# Side-chain requirements of a minibinder against LYR motif-containing protein 2

The surface that the binder covered on LYR motif-containing protein 2 from Kickxellaceae was almost entirely helical. It combined aromatic, aliphatic and methionine side chains with polar and charged groups, and it extended to the hydrophobic C-terminus. The starting design, an 89-residue minibinder, laid its first helix along this surface, with further contacts from its strands, a loop and its second helix.

Target sequence: MHCTLRLATIAATKPPPLSFQQFIQRGKVIAMYRKYMRLTKRIPDKNDKREMRQWIRGDFDRYRSETDAQKIEVLLAQATRQYKEMESGMFSML

Starting design: MSGKIDVSLEVERDEEGRKVYRIRVGDSEIRIIPSPDNIGLQKLAIIFLTKVLRELEERGLLSPESAERLERIIEMLERLKKELEEAAQ

Modelled complex:
Amino acid sequence: MHCTLRLATIAATKPPPLSFQQFIQRGKVIAMYRKYMRLTKRIPDKNDKREMRQWIRGDFDRYRSETDAQKIEVLLAQATRQYKEMESGMFSML
Amino acid sequence: MSGKIDVSLEVERDEEGRKVYRIRVGDSEIRIIPSPDNIGLQKLAIIFLTKVLRELEERGLLSPESAERLERIIEMLERLKKELEEAAQ
């Protein structure tokens, strides 16, 4: 039996704390998630709205589970750029 | 007519050969490159875009050329939405 199992068990039960920058980044992910949830309120059909919220939650659950901080920054930048275009670009035509 | 809004959808390839959907609504542009990382966000963009297009049509704000193309554009957006769902599986 390899000692790796006992070390992996310790690591799995008590993961290291997030750095300050990772903690701030996680807050940004949650804030962006809330912004997208607010956008879904404009979907008139309740079944479509519920389905769309499930898809968006799937994306953001994936971002929250991501361990590579640089990848999270890229995903956040993409999500933020899209949000700004949807909030002002398309809605400014109405 | 002055003040009417033009809408177009073009499909291109970028430098890496990836399929790029470019949708223009007046002065705004949205680019969608299918990706497994943001399927929900891209689906949301398509749903909102379709809603905007239908509201512009209902209010009579589309240019005549865009109004004639509208059903084809919406059909292409629905096809893109299906491609995104298939990428999730």

All structures and changes in binding described here were computed, and none was checked by experiment. Each mutant was compared with the working design, meaning the best design found up to that point.

## 1. Val52Met

The edit Val52Met lengthened a side chain in the binder's first helix that had rested against target Met90. Predicted affinity was about level with that of the starting design, and valine stayed. Methionine still touched target Met90 and also reached Phe91 and Leu94, but the binder's strands lost some contacts while gaining others. The changes may have offset one another.

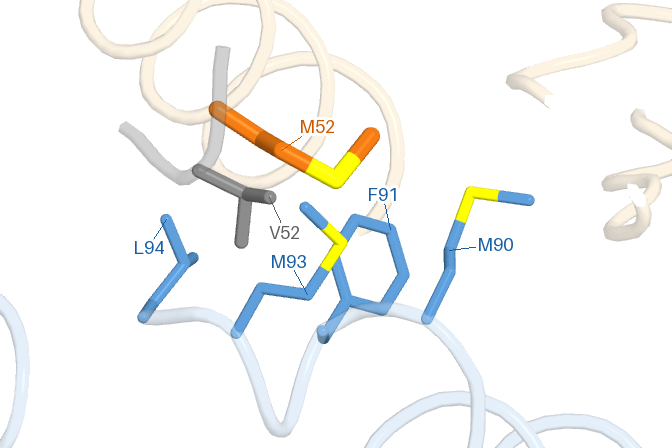
Val52Met is shown with target Met90, Phe91, Met93 and Leu94, with the old side chain in gray, the new one in orange and target residues in blue. The close-ups each come from a single predicted structure, whose polar contacts are dashed; the discussion ignores those that don't recur across predictions.

## 2. Gly26Ser

Gly26Ser added a small polar side chain to a binder loop that only grazed target Met93. The model expected binding to hold, and the edit was not retained. Serine found no lasting partner, which suggested that it had little to contribute here, although the neighbouring strand contacts shifted.

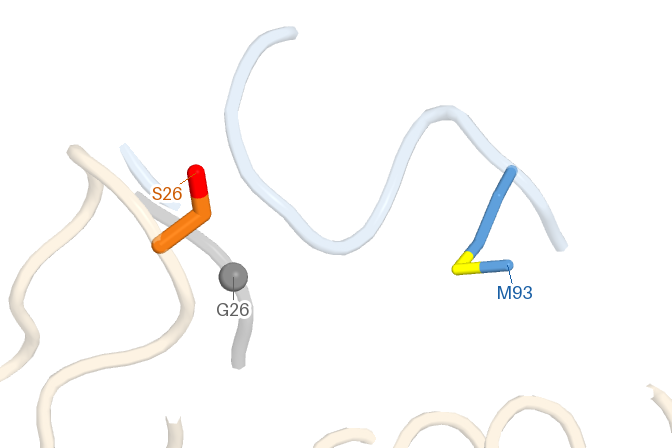
Gly26Ser is shown with target Met93.

## 3. Leu41Asp

Leu41Asp placed a carboxylate near the start of the binder's first helix. The leucine had nestled among target Tyr36, Ile56, Phe60 and Ala79, with backbone hydrogen bonds to Asp59 and Gln82. With aspartate in place, the binder was predicted to fall far below the working design, and the edit was rejected.

Aspartate preserved the backbone bonds but packed only against target Tyr36, and its charge lay close to target Asp59. Repulsion between the acids, together with the cost of removing water from a short charged side chain, was the likely cause.

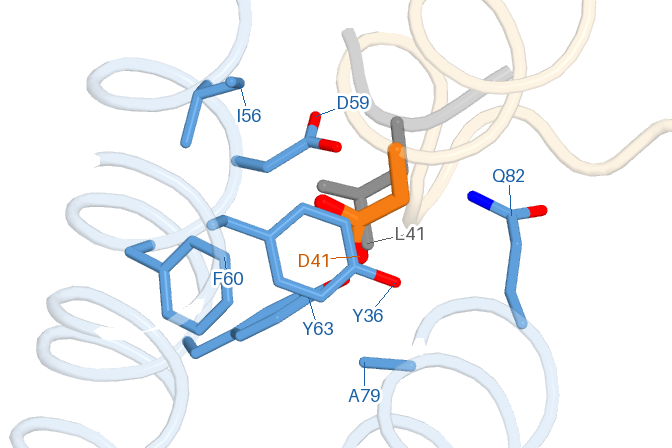
Leu41Asp is shown with target Tyr36, Ile56, Asp59, Phe60, Tyr63, Ala79 and Gln82.

## 4. Glu55Asp

Glu55Asp shortened an acidic residue of the binder's first helix that lay against target Leu94. The prediction was that this left binding essentially unchanged, so glutamate remained. Aspartate kept both the charge and the contact, and the extra methylene group appeared dispensable.

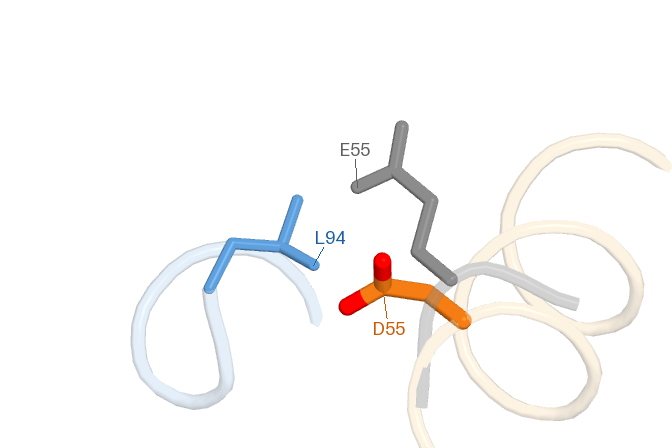
Glu55Asp is shown with target Leu94.

## 5. Gly40Ser

Gly40Ser introduced a side chain where the backbone of the binder's first helix hydrogen-bonded to target Asp59. The mutant showed much poorer predicted binding and was discarded.

Serine pressed against target Trp55 and Ile56 and added hydrogen bonds to Asp59 and the Trp55 backbone. Among other shifts, however, binder Leu41 lost its backbone bond to target Asp59. The side chain probably crowded a closely seated helix, at a cost that the new bonds did not repay.

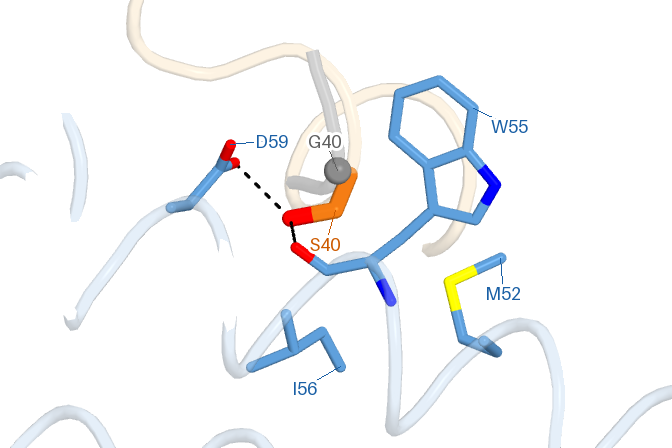
Gly40Ser is shown with target Met52, Trp55, Ile56 and Asp59.

## 6. Asp37Lys

Asp37Lys reversed a charge in the loop preceding the binder's first helix. Aspartate had touched target Leu75 and made a backbone hydrogen bond to Tyr63. After the edit, computed affinity was on a par with the working design, which was kept. Lysine reproduced both interactions, presumably because neither depended on the sign of the charge.

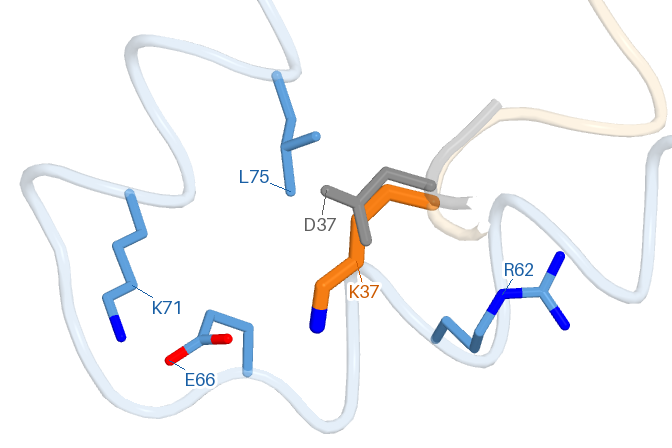
Asp37Lys is shown with target Arg62, Glu66, Lys71 and Leu75.

## 7. Asn38Ser

Asn38Ser shortened the next residue of the same binder loop, which had made only glancing contact with target Asp59, Arg62, Tyr63 and Gln78. The result was a gain in predicted affinity, and this mutant became the working design. Serine formed a hydrogen bond to target Tyr63. Its compact side chain may have fitted the approach to the helix better than the larger amide, with the new bond as a possible contributor.

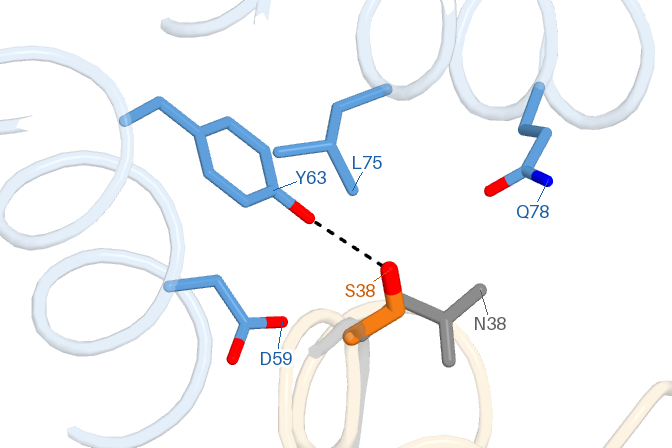
Asn38Ser is shown with target Asp59, Tyr63, Leu75 and Gln78.

## 8. Asp37Lys in the Ser38 background

Asp37Lys was repeated in the new working design, where the binder's aspartate formed a salt bridge with target Lys71 in addition to its Tyr63 and Leu75 contacts. The model expected binding to hold steady, and aspartate was retained. Lysine kept those contacts and paired with target Glu66 instead of Lys71. With partners of both signs within reach, the loop apparently exchanged one salt bridge for another of similar value.

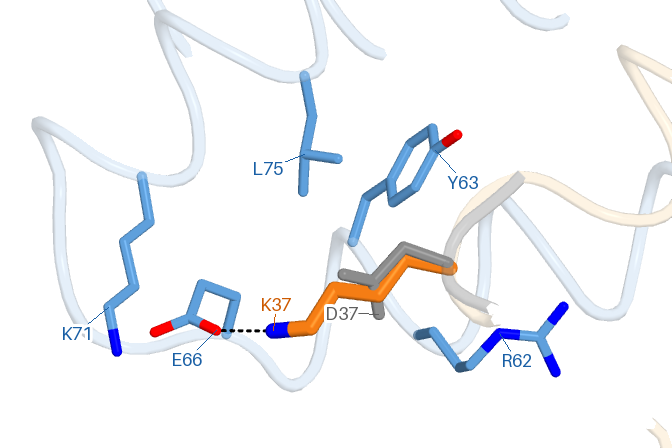
Asp37Lys is shown with target Arg62, Tyr63, Glu66, Lys71 and Leu75.

## 9. Gly40Ala

Gly40Ala added just a methyl group to the binder helix position whose backbone bonded to target Asp59. With alanine in place, the binder was predicted to underperform the working design by a wide margin, and glycine stayed.

Alanine kept the bond and touched target Trp55 and Asp59, but binder Leu41 parted from target Ile56, and binder Lys43 from target Met52. Since polar and nonpolar side chains had both been costly, lack of room was the simplest explanation.

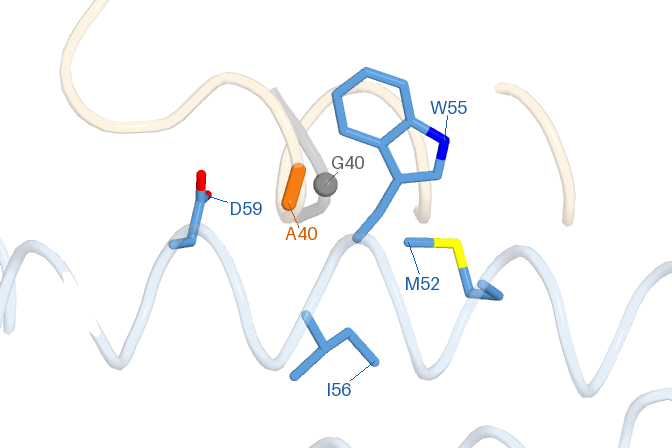
Gly40Ala is shown with target Met52, Trp55, Ile56 and Asp59.

## 10. Ile47Leu

Ile47Leu moved the branch point of a side chain in the binder's first helix that had brushed target Met52. The calculation suggested little change in binding, and the edit was not carried forward. Leucine settled against target Ile43 and Met52. These hydrophobic contacts looked suitable, so they did not explain the absence of a gain.

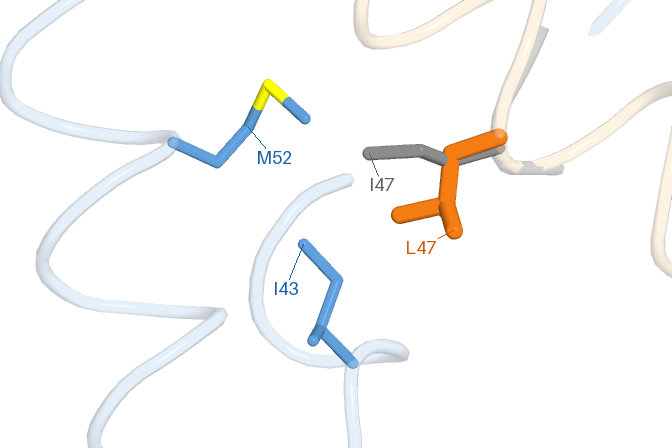
Ile47Leu is shown with target Ile43 and Met52.

## 11. Leu41Arg

Leu41Arg put a long, positive side chain where the binder's leucine met target Tyr36, Ile56, Phe60 and Ala79. The mutant showed roughly unchanged predicted binding, and leucine was kept.

Arginine lay against target Tyr36, Phe60, Gln78 and Ala79, retained the backbone bond to Asp59 and hydrogen-bonded to Tyr63 and Gln82. Binder Ser38 lost its own bond to target Tyr63. Unlike aspartate, arginine could plausibly offer an aliphatic stem to the pocket while reaching polar partners, and it brought no repulsion from target Asp59.

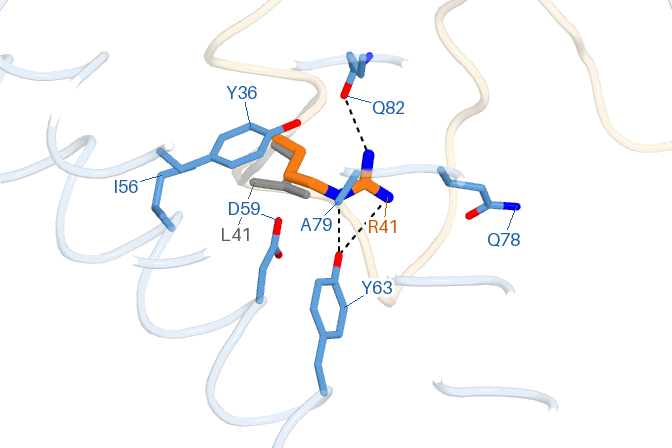
Leu41Arg is shown with target Tyr36, Ile56, Asp59, Tyr63, Gln78, Ala79 and Gln82.

## 12. Leu41Pro

Leu41Pro replaced the same pocket-filling binder leucine, whose backbone had bonded to target Asp59 and Gln82, with a residue lacking an amide hydrogen. After the edit, modelled affinity was comparable to that of the working design, which remained in place.

Proline touched only target Tyr36 and lost those bonds, while binder Arg31 gained backbone bonds to target Arg81 and Gln82. Proline is often tolerated in the first turn of a helix, and the strand contacts may have compensated, but the contacts did not fully account for this tolerance.

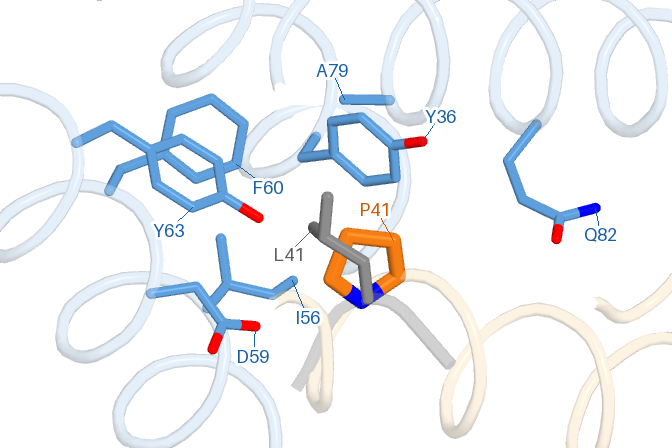
Leu41Pro is shown with target Tyr36, Ile56, Asp59, Phe60, Tyr63, Ala79 and Gln82.

## 13. Phe48Gly

Phe48Gly removed an aromatic ring from the middle of the binder's first helix, where it had engaged target Leu39, Arg42, Met86 and Phe91. The result was a loss of predicted affinity, and the edit was dropped. Glycine scarcely reached target Phe91 and Leu94, and binder Leu44 lost contact with target Leu39. The vacated hydrophobic space probably mattered, as perhaps did glycine's low helix propensity.

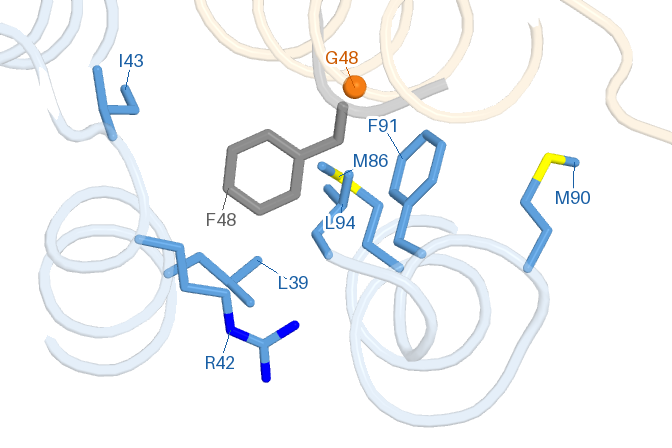
Phe48Gly is shown with target Leu39, Arg42, Ile43, Met86, Met90, Phe91 and Leu94.

## 14. Glu29Gln

Glu29Gln neutralised a residue in the binder's third strand that lay in marginal contact with target Glu85. The model expected binding to rise, and the edit joined Asn38Ser in the working design.

Glutamine itself only skimmed target Glu85 and Phe91. Nearby, however, binder Arg31 gained packing against target Arg81, along with a backbone hydrogen bond and a salt bridge to target Glu85. Removing a negative charge may have let the strand approach this acidic site. The salt bridge from binder Asp37 to target Lys71 and the bond from binder Ser38 to target Tyr63 both disappeared, so neither seemed essential.

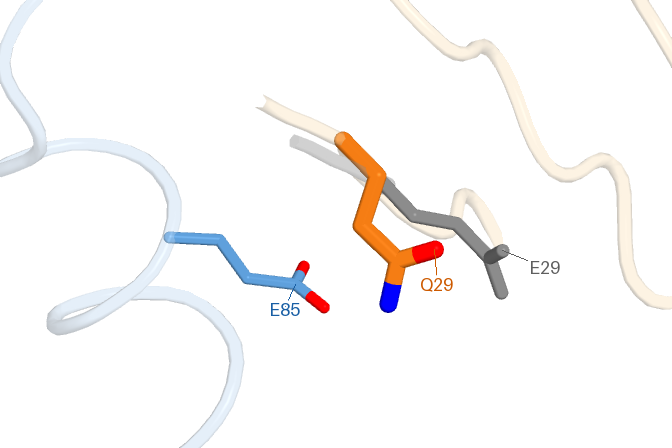
Glu29Gln is shown with target Glu85.

## 15. Pro36Trp

Pro36Trp placed a bulky ring at a binder loop position that had made a backbone hydrogen bond to target Arg62. With tryptophan in place, the binder was predicted to roughly match the working design, and proline stayed. Tryptophan lost the bond and made only fleeting contact with target Arg62 and Lys71, suggesting that it found no pocket to fill.

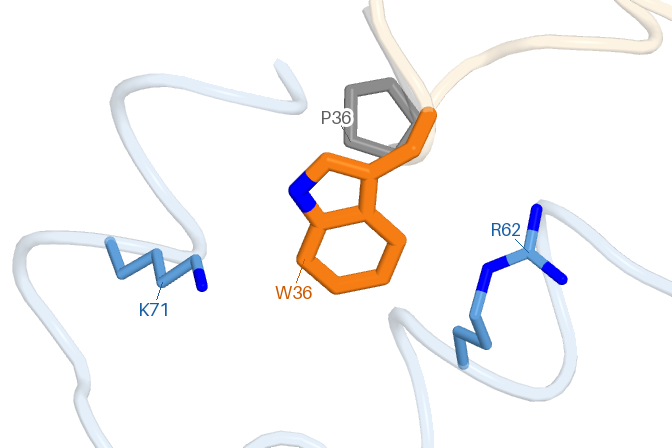
Pro36Trp is shown with target Arg62 and Lys71.

## 16. Gln42Ile

Gln42Ile substituted a branched hydrophobic side chain for an amide in the binder's first helix that had hydrogen-bonded to target Gln82. The prediction was that this greatly weakened binding, and the edit was rejected. The mutant could not be placed reliably on the target, so its contacts were unknown. Isoleucine cannot form the side-chain hydrogen bond, which offered a plausible but unverified explanation.

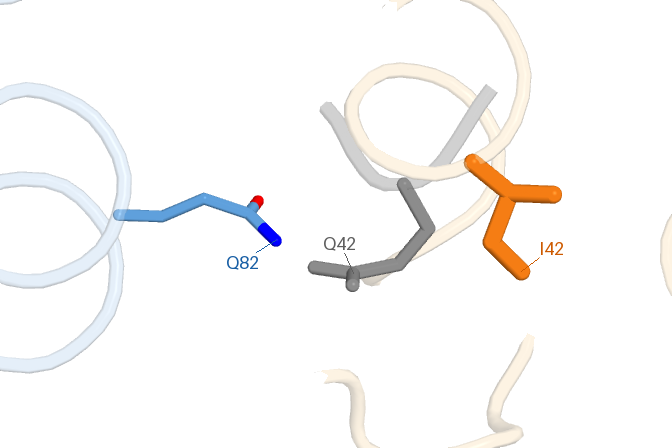
Gln42Ile, laid onto the earlier design's pose, is shown with target Gln82.

## The final design and the preferences of the target

The best design overall carried Asn38Ser and Glu29Gln. It was predicted to bind far better than the starting design, and its interface was modelled with confidence.

Final design: MSGKIDVSLEVERDEEGRKVYRIRVGDSQIRIIPSPDSIGLQKLAIIFLTKVLRELEERGLLSPESAERLERIIEMLERLKKELEEAAQ

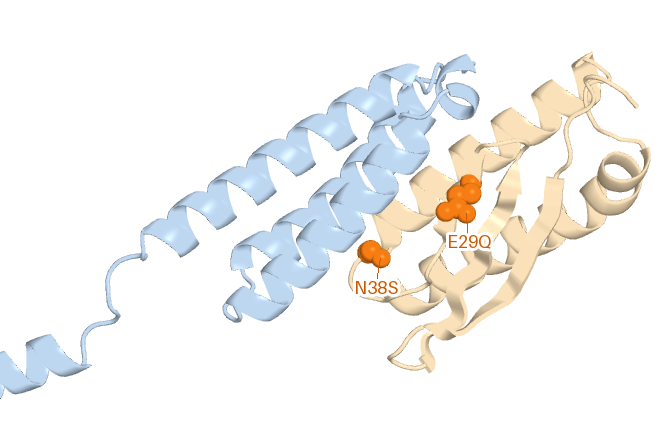
The final complex is shown with the target in pale blue, the binder in pale orange and the side chains that differ from the start as orange spheres.

The predictions favoured an interface built on the binder's first helix, with glycine at position 40 beside target Asp59, glutamine at 42 bonding to target Gln82, and a large hydrophobic residue such as phenylalanine at 48. Position 41 accepted leucine, arginine or proline. Binder Leu44 and Val52 extended the hydrophobic face, although the former was never varied and methionine at the latter brought no advantage. Beside the helix, the predictions preferred a small serine at position 38 and a neutral glutamine at 29, while the substitutions tried at binder positions 26, 36, 37, 47 and 55 made little difference.

On this computed evidence, the changes to avoid in the binder were even a small side chain at position 40, a negative charge at 41, replacement of the amide at 42 with a branched hydrophobic group, and removal of the side chain at 48.